# A Minibinder for an IS200-like Transposase Domain

A tryptophan on a helix was the landmark of this site on a transposase IS200-like domain-containing protein from Acidobacteriota. Its partner was a three-helix minibinder of 63 residues. All structures and binding effects here were computed rather than measured, and may be mistaken.

Target sequence: MSKTWDDNTFPMAYLVTFRTYGTWLHGDKRGSVSRHQNRFRSPRLPENSVMEHQHASKLKSPPVRLDAKDRRVVENAIREVCKHRGWHIHAINVRTNHVHVVVVVGAIGPDGVLRDFKAYTTRALRNAGYWKHEHSPWVDGGSNRYLWNEESVWYACDYVLNGQGDDLPNF

Starting binder: NADIDEFDRLFRKFLREGHKLSRAERRRLPRLAYEYAERFPQYKDNPAFNMLREFYEHYMKRR

Folding the sequences together gives this model.
Amino acid sequence: MSKTWDDNTFPMAYLVTFRTYGTWLHGDKRGSVSRHQNRFRSPRLPENSVMEHQHASKLKSPPVRLDAKDRRVVENAIREVCKHRGWHIHAINVRTNHVHVVVVVGAIGPDGVLRDFKAYTTRALRNAGYWKHEHSPWVDGGSNRYLWNEESVWYACDYVLNGQGDDLPNF
Amino acid sequence: NADIDEFDRLFRKFLREGHKLSRAERRRLPRLAYEYAERFPQYKDNPAFNMLREFYEHYMKRR
């Protein structure tokens, strides 16, 4: 073998993931728990309830969930920035509360990629009139997984395209 | 054509339960998607089909 992937200074691709603003609010929906509420057996302190209320009231907007038109704008913006930068998308999935992209970037590294994806998608949503708040529609940070070999790239693509169906309606 | 039939079987398996494809199947499916792309115009805008063709081109096709 005249060369191996172990000699490369950067991975074949990255799995980039980022989530919508407010999806960290325990993720729980205040569903119909009043009928099944067990208050006398669960003497939870009113302070806990107050703390949860205070945390929710600190959001600058409701939690962001991307509907179909939002998701199209987000995906298109990611494809456009990748075209502009010369990056290749192996797989992309924009869901109601997060985005997954398997992307080939080369030697530049993943930090600028996540920043670009967030910046371009935010701008695109604002230009379409779908995001009007001053804060980002995305949670700070995100995930970058380094994909060093073909098998990892395959599994990442399978996960992004065919993996855990989450919310409906995802038709 | 046996290859076309095999592609149809493997592609449906990939979409349904891709984690259960064997290593041999994971190597064969991208090749079939790439080599027979013109036989599947209905998949031209299909993200999974396009990922398979491009996976072969990027990682498996010899130059």

The binder surrounded that tryptophan, target Trp154, with Phe14, Leu21, Arg26, Pro30, Leu52 and Phe55. Its third helix also reached the target's strands, at Met12, His88 and His90. The starting binder served as the first running best.

## Design 1: Arg26Tyr, Phe55Ile

Arg26, on binder helix 2, made a salt bridge to target Glu151, hydrogen-bonded to Tyr155 and lay against Trp154. Phe55, on helix 3, touched target Glu150, Val153 and Trp154.

The predicted verdict on the pair was greatly reduced binding, and no reliable pose emerged. Losing the positive charge, the aromatic ring or both could have been responsible.

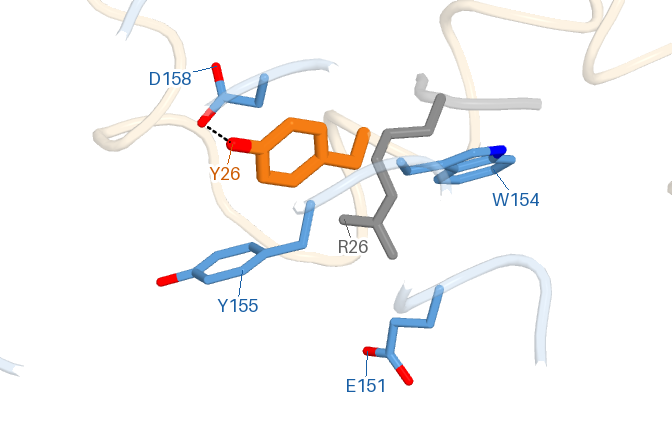
Arg26Tyr beside target Glu151, Trp154 and Tyr155, with the old side chain gray, the new one orange and target residues blue. Here and below, any dashes link polar atoms that lie close in one sampled model; some don't hold up in repeat predictions, and the text doesn't count them.

## Design 2: Pro47Asp, Phe55Tyr

On binder helix 3, Pro47 only grazed target Leu161, while Phe55 rested against Glu150, Val153 and Trp154.

Against the running best, this design was computed to be far worse, with no trustworthy placement. Each mutation brought a polar group near nonpolar surface, but their effects could not be separated.

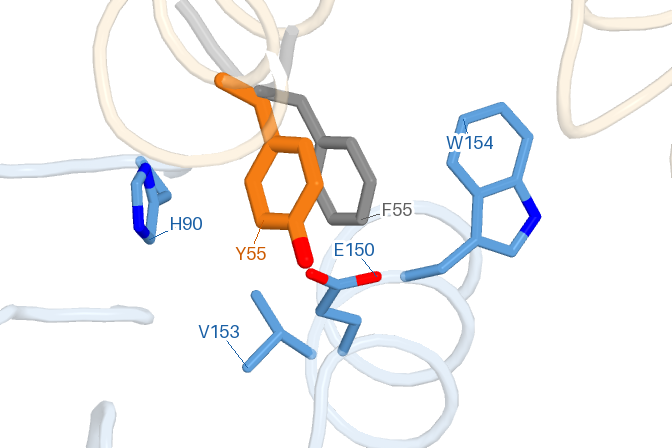
Phe55Tyr, laid onto the earlier pose, with target His90, Glu150, Val153 and Trp154.

## Design 3: Met51Val, Glu54Asp

Two side chains on binder helix 3 were shortened. Met51 had contacted target Cys157 and Leu161, and Glu54 had brushed His88 and Ile89.

The predicted outcome was a gain of affinity, and this became the running best. Val51 kept both contacts and added target Ala91, while Asp54 packed against and hydrogen-bonded to His88 and His90. Binder Phe14 also gained target Leu161. The shorter side chains may have seated the helix more snugly, with the carboxylate well placed for the histidines, although neither mutation was tested alone.

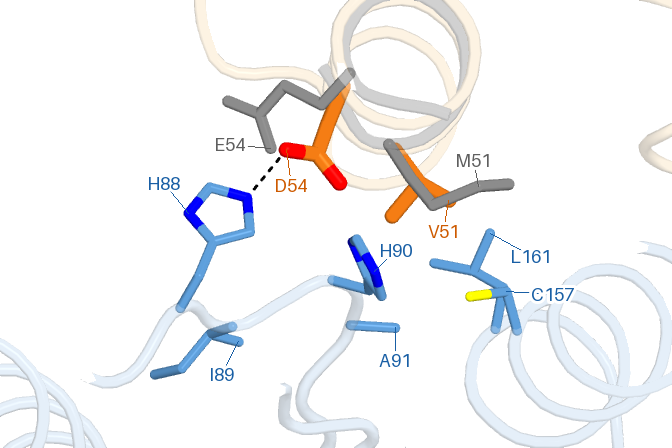
Met51Val and Glu54Asp with target His88, His90, Ala91, Cys157 and Leu161.

## Design 4: Phe14Gln, Arg26Lys, Tyr59Met

Phe14, on binder helix 1, covered target Trp154, Asp158 and Leu161, and its backbone hydrogen-bonded to Asn162. Arg26 paired with target Glu151. Tyr59, on helix 3, touched target Met12, Glu150 and Val153 and hydrogen-bonded to His90.

The computed verdict was much weaker binding, without a dependable pose. Lysine preserved the charge, so the loss more probably involved the two rings or arginine's flat guanidinium group.

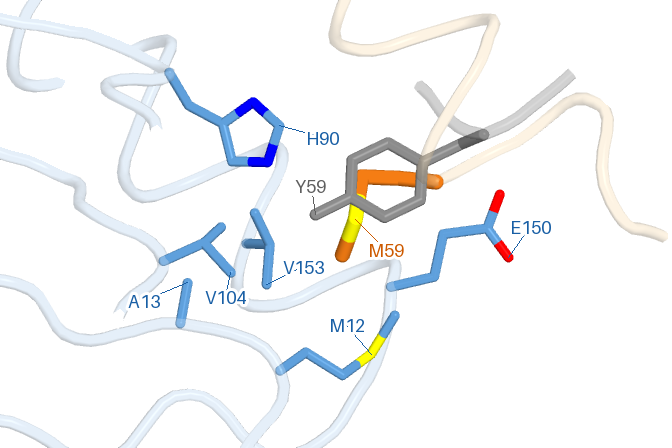
Tyr59Met with target Met12, His90, Glu150 and Val153.

## Design 5: Phe14Met, Phe55Tyr, His58Phe

Binder Phe14 and Phe55 both touched target Trp154, while His58, on helix 3, leaned on target His88 and His90.

Relative to the running best, predicted binding was far worse, and the binder could not be placed with confidence. Flexible methionine may have been a poor substitute for a ring, but the other mutations could also have contributed.

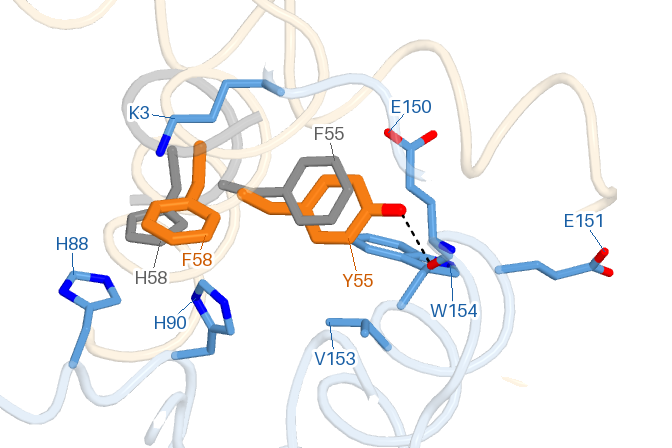
Phe55Tyr and His58Phe with target His88, His90, Glu150 and Trp154.

## Design 6: Arg27Glu, His58Tyr, Met60Leu

Binder His58 lay against target His88 and His90. Neither Arg27 on helix 2 nor Met60 on helix 3 had a lasting target contact.

The predicted outcome was higher affinity, and all three mutations joined the running best. Tyr58 contacted the same histidines, Leu60 just reached target Glu150, and Glu27 remained without a partner. A larger ring may have covered the histidines better, but the contacts changed too little to explain the gain.

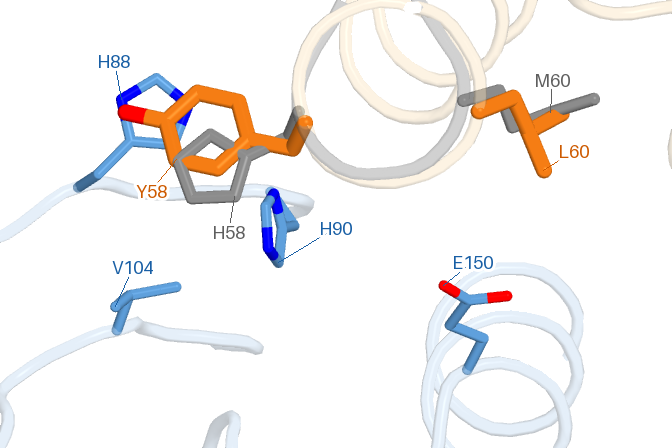
His58Tyr and Met60Leu with target His88, His90, Val104 and Glu150.

## Design 7: His19Leu, Phe55Arg

His19, in a binder loop, skimmed target Tyr155 and Asp158. Binder Phe55 sat against target Glu150, Val153 and Trp154.

The predicted verdict was sharply reduced binding, with no credible pose. Despite the nearby glutamate, arginine's charge probably suited the valine and tryptophan poorly, though the loop mutation could not be excluded.

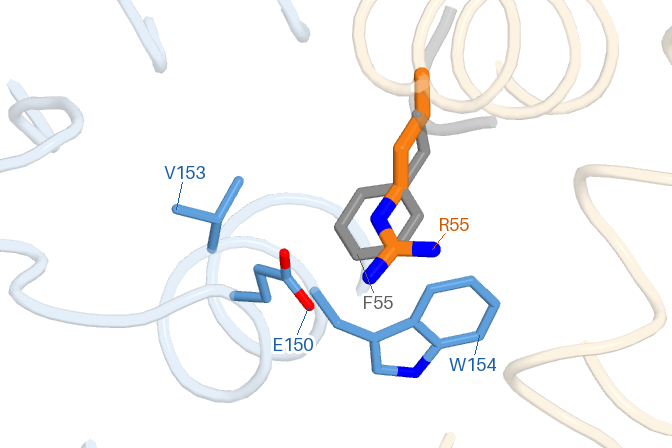
Phe55Arg, laid onto the earlier pose, with target Glu150, Val153 and Trp154.

## Design 8: Leu15Arg, Phe55Tyr

Leu15, on binder helix 1, made marginal contact with target Asn162, and Phe55 met target Glu150, Val153 and Trp154.

Against the running best, predicted binding was about equivalent, and neither mutation was kept. Arg15 hydrogen-bonded to Asn162. Tyr55 stayed against Val153 and Trp154 and hydrogen-bonded to the Glu150 backbone. The new bonds may only have repaid the cost of displacing water. Since tyrosine was accommodated here, the losses in Designs 2 and 5 likely depended on the accompanying mutations or the earlier backgrounds.

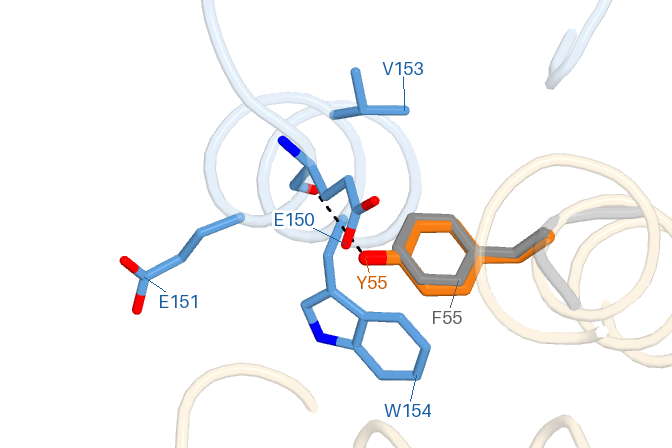
Phe55Tyr with target Glu150, Glu151, Val153 and Trp154.

## Design 9: Leu15Phe, Tyr58Trp

Both mutations enlarged binder side chains. Leu15 had scarcely reached target Asn162, and Tyr58 had covered His88 and His90.

The predicted outcome was a large loss of affinity. Phe15 met target Trp154 and Asp158, Trp58 added Val104, and binder Val51 gained Trp154. However, the pose shifted: binder Leu21 left Trp154, and Arg26 lost its bonds to Glu151 and Tyr155. The extra bulk apparently bought local packing at the expense of more valuable interactions.

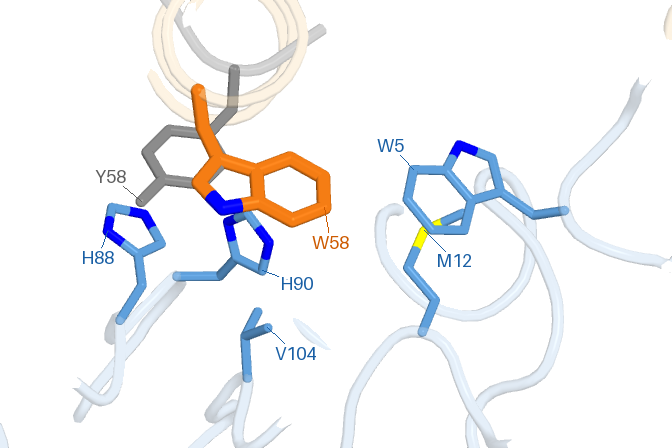
Tyr58Trp with target Trp5, Met12, His88, His90 and Val104.

## Design 10: Ala48Pro, Val51Glu, Phe55Met

Along binder helix 3, Ala48 touched target Leu161, Val51 nestled among Ala91, Cys157 and Leu161, and Phe55 adjoined Trp154.

The modelled verdict was greatly weakened binding, and the pose was uncertain. Each mutation offered a possible cause: proline in a helix, a charge on a nonpolar patch, or a missing ring.

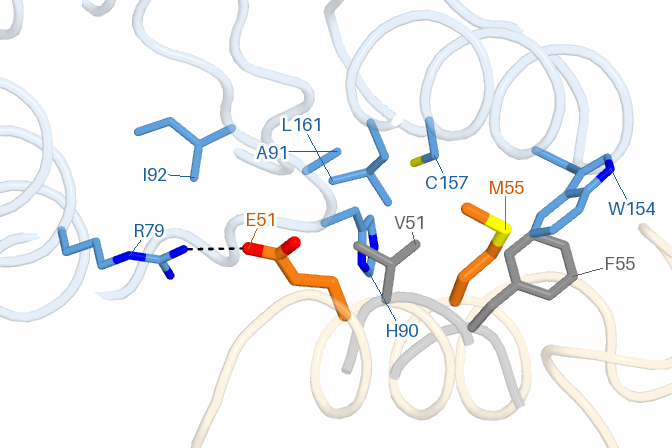
Val51Glu and Phe55Met with target Ala91, Trp154, Cys157 and Leu161.

## Design 11: Phe14Leu, Asp54Phe, Tyr58Arg

Binder Phe14 lay across target Trp154, Asp158 and Leu161. Asp54 hydrogen-bonded to target His88 and His90, which Tyr58 also touched.

Compared with the running best, the design was predicted to bind far worse and had no reliable placement. Phenylalanine could not supply aspartate's hydrogen bonds, one plausible cause alongside the rings removed at 14 and 58.

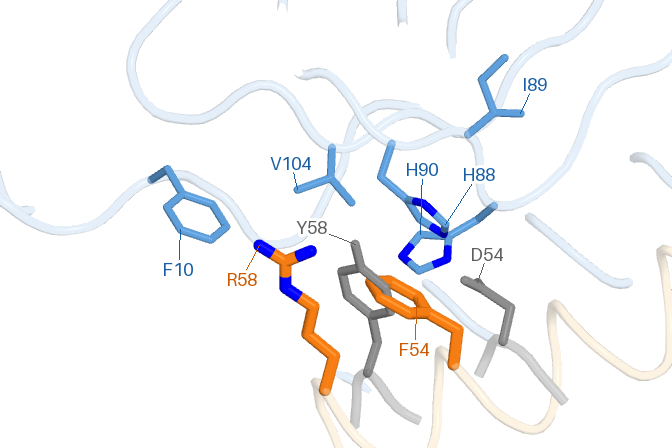
Asp54Phe and Tyr58Arg with target His88, Ile89, His90 and Val104.

## Design 12: Arg26Leu, Phe55Ile, Tyr59Arg

Binder Arg26 bonded to target Glu151 and Tyr155. Phe55 and Tyr59 shared target Glu150 and Val153, and Tyr59 also hydrogen-bonded to His90.

The predicted outcome was a steep fall in affinity, with no convincing pose. Removing a salt bridge and two rings together probably left too little grip on the target helix.

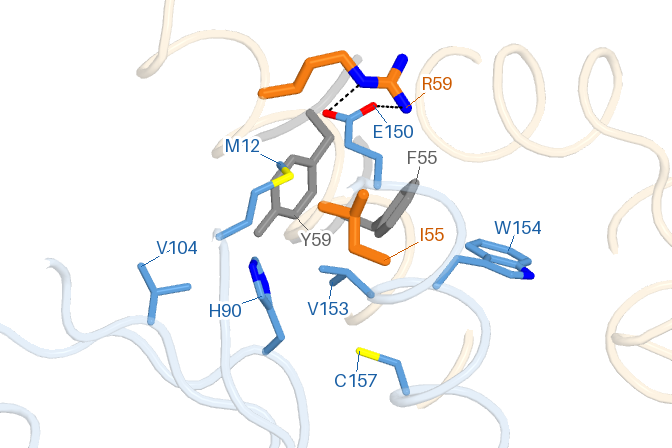
Tyr59Arg and Phe55Ile with target Met12, His90, Glu150, Val153 and Trp154.

## Design 13: Pro47Tyr, Leu52Phe, Arg63His

On binder helix 3, Pro47 brushed target Leu161 and Leu52 touched Trp154. The terminal Arg63 formed a salt bridge with target Glu150 in the running best.

The predicted verdict was much reduced binding. Tyr47 contacted target Ile92 and Leu161 and hydrogen-bonded to the Ile92 backbone, Phe52 stayed on Trp154, and binder Phe14 gained Asn162. Yet His63 made no stable contact, and binder Leu21 lost Trp154. The missing salt bridge, or crowding around the tryptophan, may have outweighed the additions.

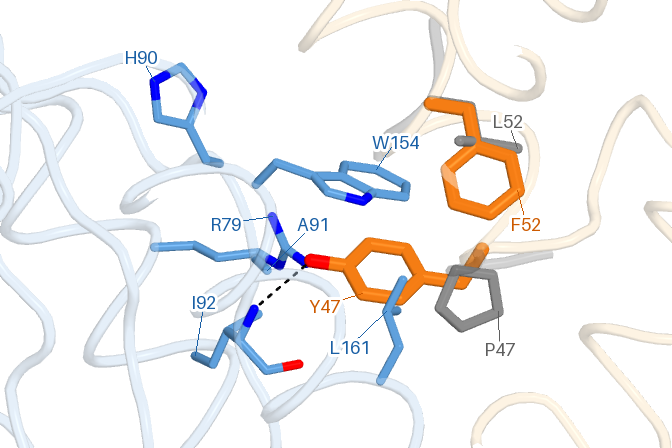
Pro47Tyr and Leu52Phe with target Ile92, Trp154 and Leu161.

## Design 14: Phe14Ile, Arg63Glu

Binder Phe14 spanned target Trp154, Asp158 and Leu161, while Arg63 paired with Glu150.

Against the running best, computed binding was far worse, and no pose could be trusted. Isoleucine may have covered less of the target helix, and the reversed charge may have repelled Glu150.

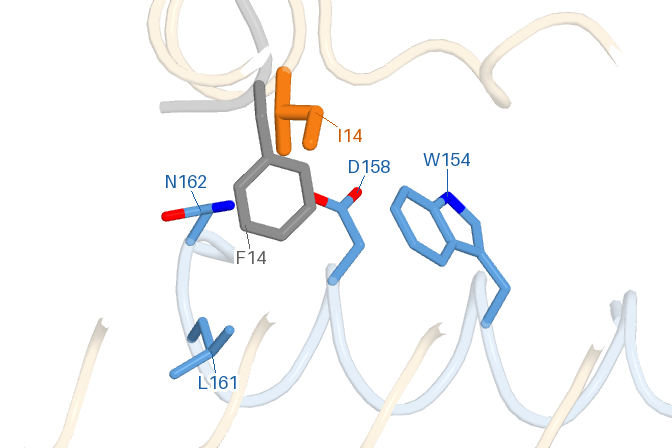
Phe14Ile, laid onto the earlier pose, with target Trp154, Asp158, Leu161 and Asn162.

## Design 15: Arg26Pro, Ala48Tyr

Binder Arg26 engaged target Glu151, Trp154 and Tyr155, and the small Ala48 rested on Leu161.

The predicted outcome was a large drop in affinity. Pro26 had no persistent contact, while Tyr48 remained on Leu161. The binder moved, parting Phe14 from target Asp158 and Leu161, and Val51 from Ala91. Besides removing arginine's bonds, proline may have distorted helix 2, and tyrosine may have acted as a wedge.

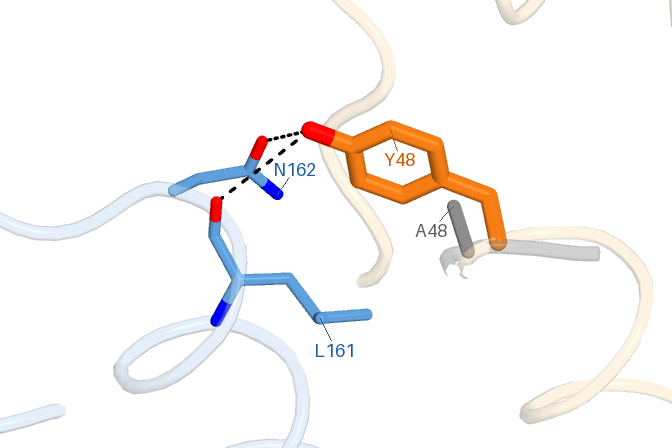
Ala48Tyr with target Leu161 and Asn162.

## Design 16: Leu52Asn, Tyr58Val, Leu60Val

On binder helix 3, Leu52 touched target Trp154, Tyr58 covered His88 and His90, and Leu60 grazed Glu150.

The computed verdict was greatly reduced binding, with the placement left in doubt. A polar amide may have suited the tryptophan poorly, and the two valines may have cost both packing and helix stability.

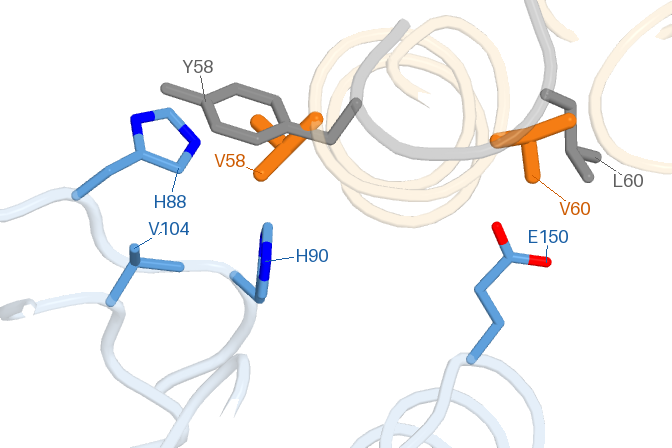
Tyr58Val and Leu60Val, laid onto the earlier pose, with target His88, His90, Val104 and Glu150.

## What the target asked of a binder

Design 6 was the overall best, predicted to bind far better than the start. It carried Arg27Glu, Met51Val, Glu54Asp, His58Tyr and Met60Leu, and its interface was modelled with confidence.

Final binder: NADIDEFDRLFRKFLREGHKLSRAERERLPRLAYEYAERFPQYKDNPAFNVLRDFYEYYLKRR

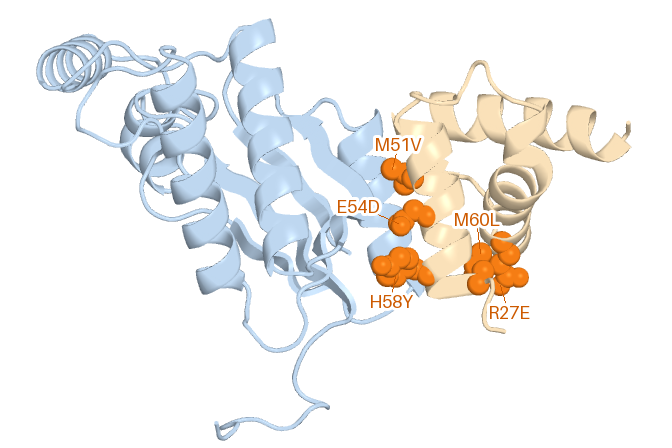
The final complex, with the target pale blue, the binder pale orange and side chains that differ from the start as orange spheres.

Because mutations always came in groups, preferences at single positions remained inferences. The predictions favored a largely nonpolar collar around target Trp154, made of binder Phe14, Leu21, Pro30, Leu52 and Phe55, with tyrosine tolerated at 55 in one setting. They also favored keeping Arg26 and Arg63 opposite target Glu151 and Glu150.

Near target Leu161, the preferred binder side chains were compact and nonpolar, as in Ala48 and Val51. Target His88 and His90 were best matched by a short hydrogen-bond acceptor, Asp54, and the ring of Tyr58, with Tyr59 linking His90 to the target helix.

The predictions disfavored combinations that removed these rings or salt bridges, put charge at binder positions 51 or 55, or introduced proline into the helices. They also argued against added bulk wherever its new contacts came at the cost of established ones around Trp154.